# Reading a nanobody interface with an HxlR-like helix-turn-helix protein

The target is an HxlR-like helix-turn-helix protein from Pseudomonadota, possibly one domain of a longer chain.

Target sequence: MLQGRWKLPILFRLYADTTLRTLELKRSLAGISQKMLTQHLRELQADGLIHRMELPGTVRGVAYALTEMGQGLVPVLTSAREFSIRFAAKHATVTRSARSEAGSRQHR

Starting nanobody (VHH): DVQLQASGGGSVQAGGSLRLSCVASQNIENFIDIGWYRQVPGSQRERVALIPYSDPRYAGSVEGRFTISRDNAKNSIYLQMNNLKPEDSAVYYCRAVYNGIYWGQGTQVTVSS

A model of the two together, with the target as the first chain:
Amino acid sequence: MLQGRWKLPILFRLYADTTLRTLELKRSLAGISQKMLTQHLRELQADGLIHRMELPGTVRGVAYALTEMGQGLVPVLTSAREFSIRFAAKHATVTRSARSEAGSRQHR
Amino acid sequence: DVQLQASGGGSVQAGGSLRLSCVASQNIENFIDIGWYRQVPGSQRERVALIPYSDPRYAGSVEGRFTISRDNAKNSIYLQMNNLKPEDSAVYYCRAVYNGIYWGQGTQVTVSS
Repeated sequence: MLQGRWKLPILFRLYADTTLRTLELKRSLAGISQKMLTQHLRELQADGLIHRMELPGTVRGVAYALTEMGQGLVPVLTSAREFSIRFAAKHATVTRSARSEAGSRQHR
Repeated sequence: DVQLQASGGGSVQAGGSLRLSCVASQNIENFIDIGWYRQVPGSQRERVALIPYSDPRYAGSVEGRFTISRDNAKNSIYLQMNNLKPEDSAVYYCRAVYNGIYWGQGTQVTVSS
């Protein structure tokens, strides 16, 4: 459900800004490619966390917003993120020593 | 819950400067974002500037004139407003997004021509 490094940033941005067009999302997510954004949006929609809508008017386009499930999930994810930041800080000294001995990959 | 206290508003002539401050009751590094909105009577609040976990973002009408910054040690953000115009007159609100959306008390900015 929360696979890929861009799903949390997308959900957080929609929680903060309510409804965003695809281009607005891309601008708000530094470093994401159009392909990665489109892929993650499809996955989040399939997961039932976001809703895609077509905007009427002279400038037609597609926008995204959180579903009820997505709205309820973001506060939980915020708590999990805060825990991960604390956990990573607490374990940084231990991980640094282990990383020196074994080689490492950076994941956060 | 998050409490936000905004200050630094006042009256200034067009072309002048003001600096707004907002102090949060907890560590702002944990927020999804924090920033400034403004409202004139009879209108909806509009976004002025925000700091997400990435680079600052501004409304087009204030870009180049306003600068948002933060001081994590003081759990504070600031809005430096330069070259103020009468249309910048509004009540300015600090907003934080964390496990909910939280608003501070407004601070009045009045720019006379």

The site lies on the target's helices. One patch combines the nonpolar surfaces of target Phe12, Tyr15 and Ala16 with charged Arg13 and Asp17. Another includes target Pro75, Thr78, Arg81 and Glu82, and the binder also reaches target Arg27 and Ser28. Numbering is sequential along each chain and follows no antibody scheme.

All structures and binding changes here are computed, not measured, and reflect how a structure prediction model rates each mutant's interface.

## CDR1 and CDR2 against the helices

Problem: Binder Asn30, in CDR1, makes a backbone hydrogen bond to target Arg81, and it both rests against and hydrogen-bonds to target Glu82. What does N30A do?

Solution: Predicted affinity rises sharply, and the mutation is kept. Ala30 gives up the hydrogen bond to target Glu82 but holds the other contacts, while binder Tyr53 settles against target Arg81. A nonpolar side chain may suit this spot because an amide's hydrogen bond does not always repay the cost of shedding water.

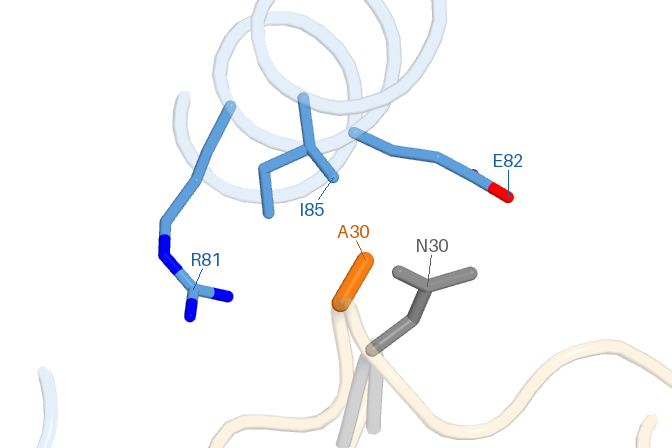
N30A beside target Arg81, Glu82 and Ile85, with the old side chain gray, the new one orange and target residues blue. Only one of the repeated predictions is pictured each time, with dashes for its possible hydrogen bonds; the description keeps to bonds found in a majority of the models.

Problem: In the best design so far, Arg57 of CDR2 only grazes target Ser28, Leu29 and Ala30. How does R57Y fare?

Solution: The predicted effect is negative, so Arg57 stays. The tyrosine lies against target Arg27 and Ser28. Elsewhere, binder Arg95 gains a salt bridge to target Asp17, and binder Gly100 loses a backbone hydrogen bond to target Tyr15. These mixed changes do not clearly explain the decline.

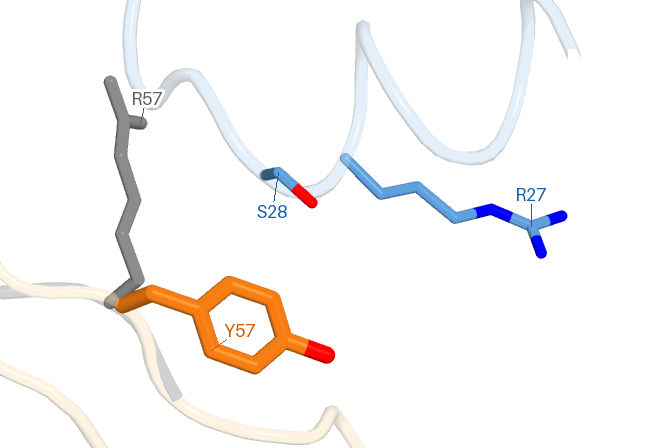
R57Y near target Arg27 and Ser28, with the old binder laid onto the new pose.

Problem: Binder Ile32 sits against target Phe12 and Tyr15. What follows when I32V shortens it by one carbon?

Solution: Predicted affinity falls, and the mutant is dropped. Val32 reaches only target Phe12, and backbone hydrogen bonds vanish between binder Ala30 and target Arg81 and between binder Asn99 and target Tyr15. Isoleucine's extra carbon probably helps seat both loops.

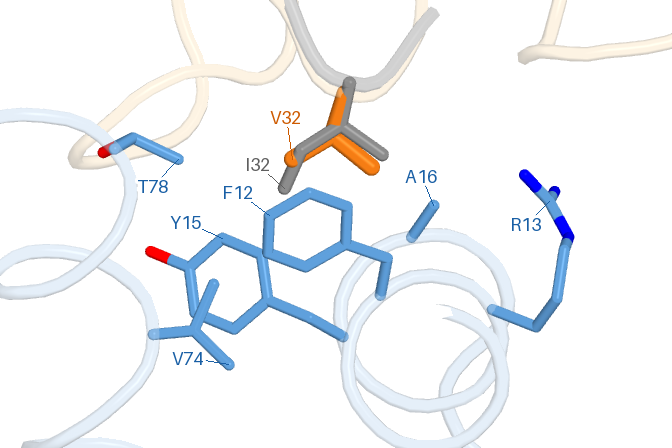
I32V among target Phe12, Arg13, Tyr15, Ala16, Val74 and Thr78.

Problem: Binder Ala30 contacts target Arg81 and Glu82, binder Leu50 has no consistent partner, and binder Arg57 skims target residues 28 to 30. What comes of A30P+L50H+R57I?

Solution: The trio is predicted to be tolerated but brings no clear gain and is not kept. Pro30 preserves alanine's contacts, His50 brushes target Arg13, and Ile57 leans on target Ser28. Packing appears elsewhere, including binder Ile32 on target Thr78, but binder Tyr53 leaves target Arg81 and binder Gly100 loses its bond to target Tyr15. Gains and losses may cancel, and the individual effects are unknown.

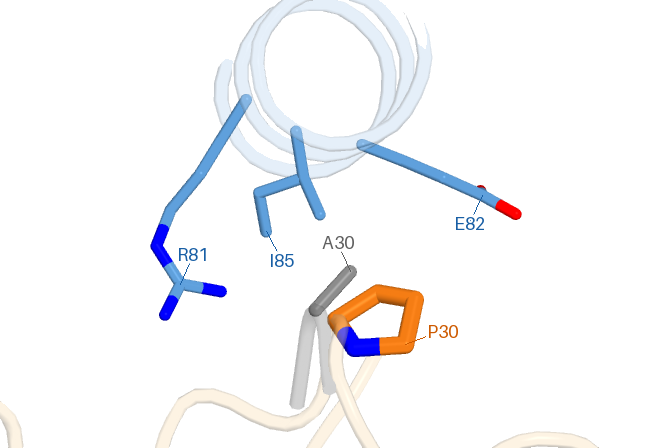
A30P beside target Arg81, Glu82 and Ile85.

Problem: Binder Asp33 forms a salt bridge with target Arg13. What is the effect of D33W?

Solution: It is predicted to be severely damaging and is discarded. The model cannot place the mutant reliably on the target. Lost charge pairing and the bulk of the indole are both plausible causes.

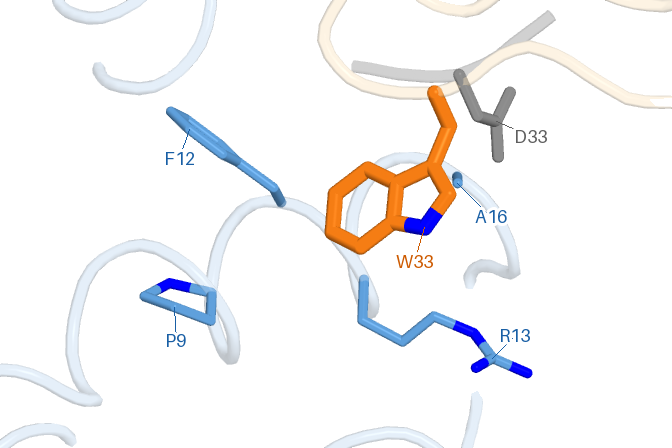
D33W with target Pro9, Phe12, Arg13 and Ala16.

Problem: I32L keeps the size of binder Ile32, which touches target Phe12 and Tyr15, but moves its branch point. How does the interface respond?

Solution: Modelled affinity falls, so isoleucine remains. Like valine, leucine holds target Phe12 and loses Tyr15. This suggests that shape matters here along with hydrophobicity.

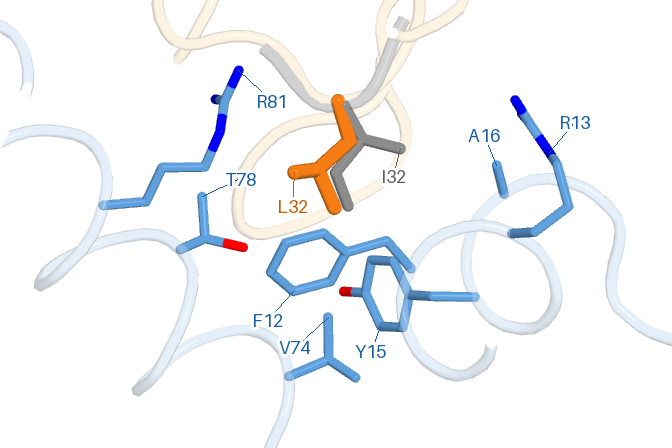
I32L among target Phe12, Arg13, Tyr15, Ala16, Val74, Thr78 and Arg81.

Problem: I32D puts a carboxylate where binder Ile32 meets target Phe12 and Tyr15, not far from target Arg13. What happens?

Solution: The predicted effect is strongly negative, and the mutant is set aside. No dependable binding arrangement emerges. Burying a charge against aromatic rings is likely to be costly, on top of losing isoleucine's packing.

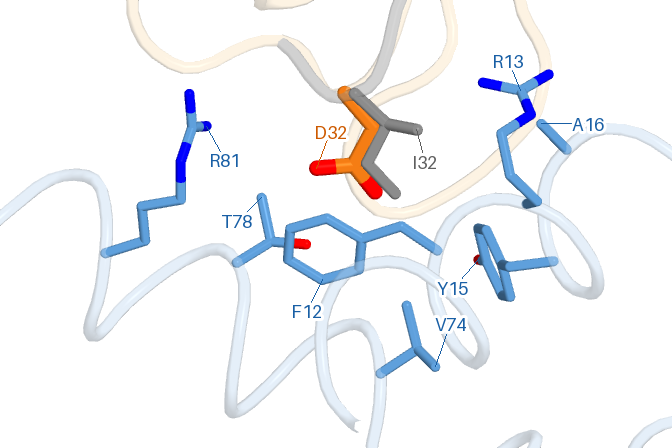
I32D laid onto the earlier design's pose, with target Phe12, Arg13, Tyr15, Ala16, Val74, Thr78 and Arg81.

## CDR3 and CDR2 around target Glu82 and Arg13

Problem: Binder Asn99, in CDR3, makes a backbone hydrogen bond to target Tyr15. What does N99R change?

Solution: The mutation is predicted to be advantageous and joins N30A in the best design so far. Arg99 retains the backbone bond, lies along target Pro75 and Thr78, hydrogen-bonds to target Ser79 and forms a salt bridge with target Glu82. Its reach and charge apparently outweigh the loss of binder Gly100's bond to target Tyr15.

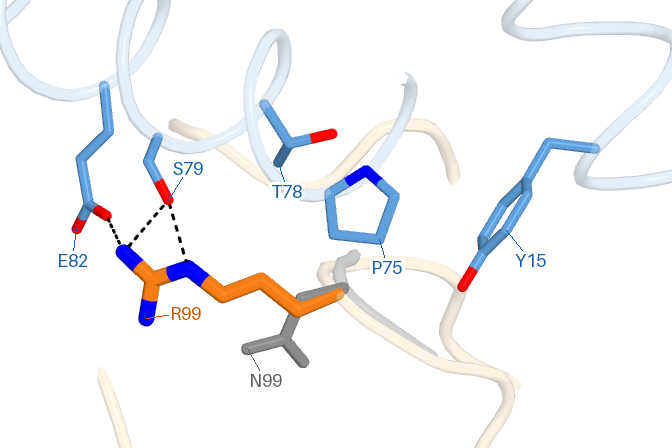
N99R with target Tyr15, Pro75, Thr78, Ser79 and Glu82.

Problem: Binder Pro52, in CDR2, makes glancing contact with target Arg13. How does P52A compare?

Solution: Predicted affinity is essentially unchanged, and proline stays. Alanine touches target Arg13 just as lightly, so the proline ring seems to contribute little.

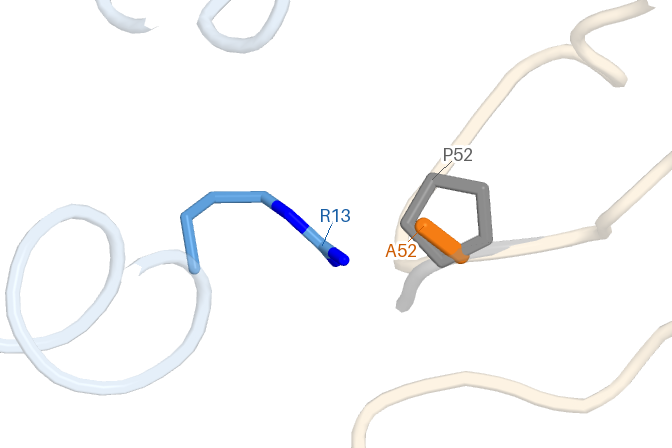
P52A next to target Arg13.

Problem: Binder Tyr98 rests on target Thr78 and Glu82 and hydrogen-bonds to the latter. What happens when Y98F removes its hydroxyl?

Solution: The predicted effect is neutral, and this mutant is not adopted. Phe98 still lies against both target residues, which suggests that the hydrogen bond is dispensable.

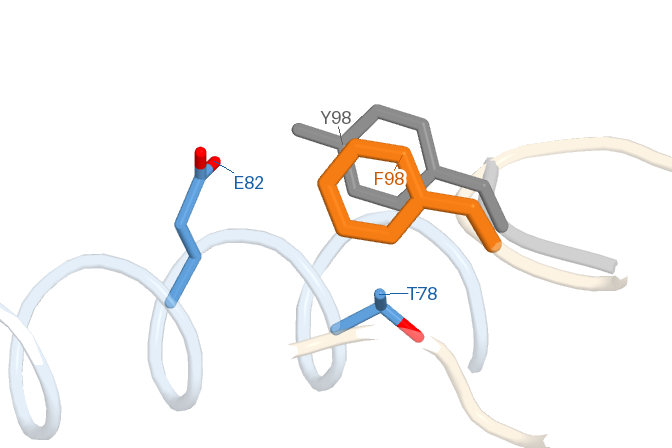
Y98F beside target Thr78 and Glu82.

Problem: Y98L puts an aliphatic side chain where binder Tyr98 meets target Thr78 and Glu82. What is the result?

Solution: This mutation is predicted to be damaging and is not retained. Leu98 keeps target Thr78 but loses contact with Glu82. Since phenylalanine manages without the hydrogen bond, the ring's broad packing surface is probably what leucine lacks.

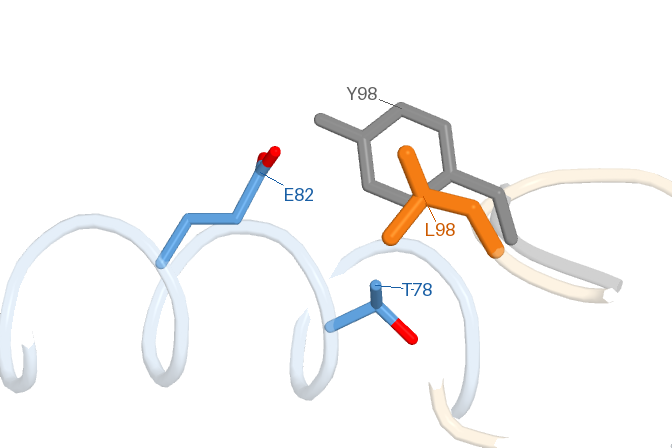
Y98L beside target Thr78 and Glu82.

## Contacts across all three loops

Problem: Binder Tyr53 lies against target Pro9, Phe12 and Arg81, and binder Arg95 hydrogen-bonds to the backbone of target Ala16. Binder Arg99 engages target Tyr15, Pro75, Thr78, Ser79 and Glu82. How does Y53K+R95Y+R99Y fare?

Solution: Predicted affinity falls steeply, and all three mutations are dropped. The modelled complex is too uncertain to show new contacts. Removing both arginines and putting a lysine near target Arg81 could each hurt, but no single mutation can be blamed.

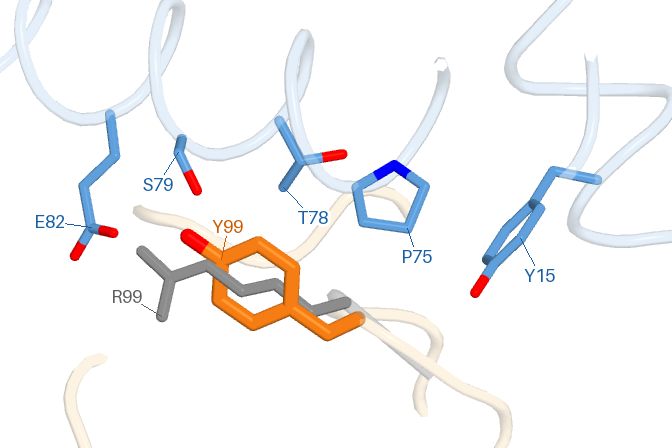
R99Y laid onto the earlier design's pose, with target Tyr15, Pro75, Thr78, Ser79 and Glu82.

Problem: D33S makes binder Asp33, the salt-bridge partner of target Arg13, small and neutral. What follows?

Solution: The predicted effect is negative, so aspartate stays. Ser33 merely brushes target Ala16, although binder Glu29 gains a backbone hydrogen bond to target Arg81 and binder Ile32 reaches target Thr78. With both small and large replacements losing ground, the negative charge appears to matter.

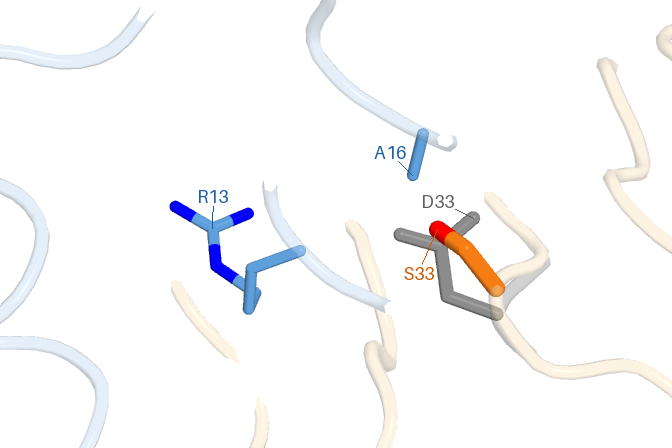
D33S near target Arg13 and Ala16.

Problem: Binder Arg99 has a backbone bond to target Tyr15 and further contacts with target Pro75, Thr78, Ser79 and Glu82. What does R99S do?

Solution: It is predicted to be highly damaging, and arginine is retained. Ser99 keeps only the backbone bond, and binder Tyr98 stops packing against target Glu82. Binder Glu29 gains a backbone bond to target Arg81, but this seems a poor exchange for arginine's reach and charge.

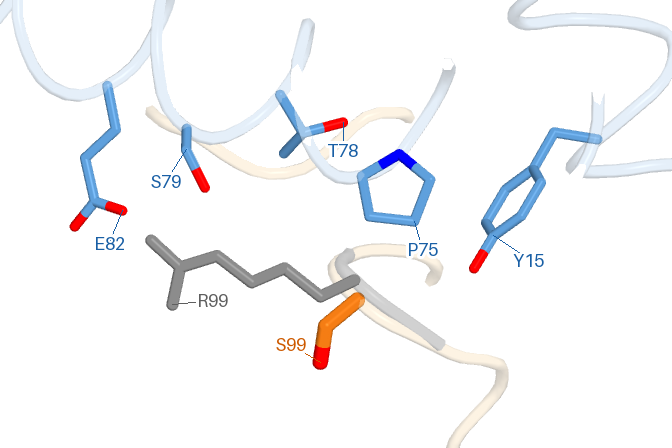
R99S with target Tyr15, Pro75, Thr78, Ser79 and Glu82.

Problem: Binder Val97, in CDR3, sits against target Tyr15 and Ala16. What comes of offering a larger hydrophobic surface with V97W?

Solution: Computed affinity falls a long way, and valine stays. The model finds no convincing placement for the mutant. Valine probably fills a space too tight for tryptophan.

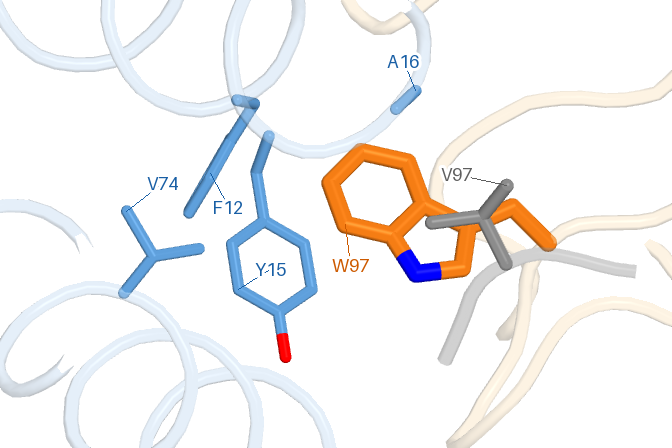
V97W among target Phe12, Tyr15, Ala16 and Val74.

Problem: Binder Ala30 contacts target Arg81 and Glu82, binder Tyr53 touches target Pro9, Phe12 and Arg81, and binder Tyr98 meets target Thr78 and Glu82. What is the effect of A30F+Y53L+Y98F?

Solution: The predicted effect is positive, and all three mutations are kept. Phe30 holds alanine's contacts and extends to target Ile85 and Arg86. Leu53 keeps target Phe12 and Arg81 but not Pro9, and Phe98 preserves its packing while trading the hydrogen bond to target Glu82 for a backbone bond to Thr78. Binder Glu29 leaves target Ile85 and gains a backbone bond to Arg81, and binder Ile32 reaches target Thr78. Y98F alone is neutral, so the gain probably involves A30F, Y53L or both, though their effects cannot be separated.

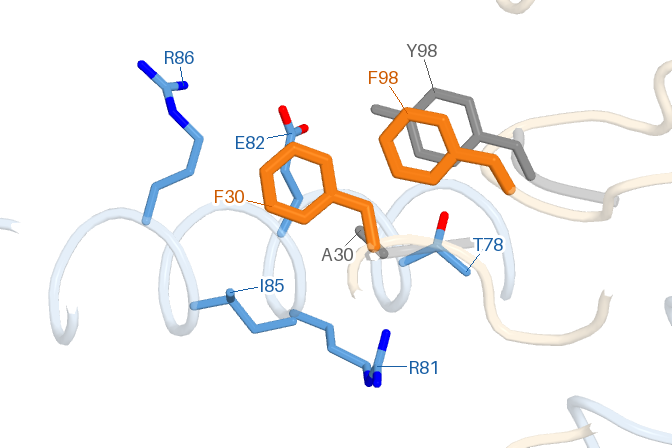
A30F and Y98F with target Thr78, Arg81, Glu82, Ile85 and Arg86.

## The whole interface

The best design overall carries N30F+Y53L+Y98F+N99R. Its interface is modelled with confidence, and its predicted binding is far better than that of the starting nanobody.

Final sequence: DVQLQASGGGSVQAGGSLRLSCVASQNIEFFIDIGWYRQVPGSQRERVALIPLSDPRYAGSVEGRFTISRDNAKNSIYLQMNNLKPEDSAVYYCRAVFRGIYWGQGTQVTVSS

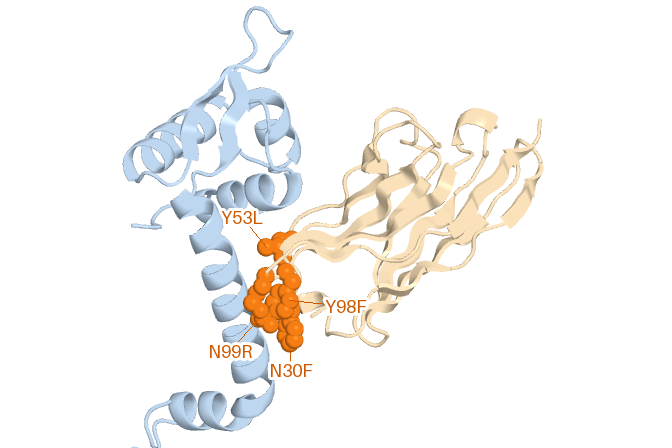
The whole final complex, with the target pale blue, the binder pale orange and side chains that differ from the start as orange spheres.

The predictions favor a closely fitted hydrophobic center, with binder Ile32 on target Phe12 and Thr78 and binder Val97 on target Tyr15 and Ala16. Around it they favor complementary charges: binder Asp33 for target Arg13, and a long, positive Arg99 for target Ser79 and Glu82. Binder Arg47 and Arg95 pair with target Asp17, though neither is tested alone.

Along the target helix from Thr78 to Arg86, the predictions favor an aromatic ring at binder position 98 and a nonpolar residue at position 30, either alanine or, in combination with Leu53 and Phe98, phenylalanine. Binder position 52 accepts proline or alanine. The binder changes they disfavor are reshaping or charging position 32, removing the acid at 33, tyrosine at 57, tryptophan at 97, leucine at 98 and a short side chain at 99.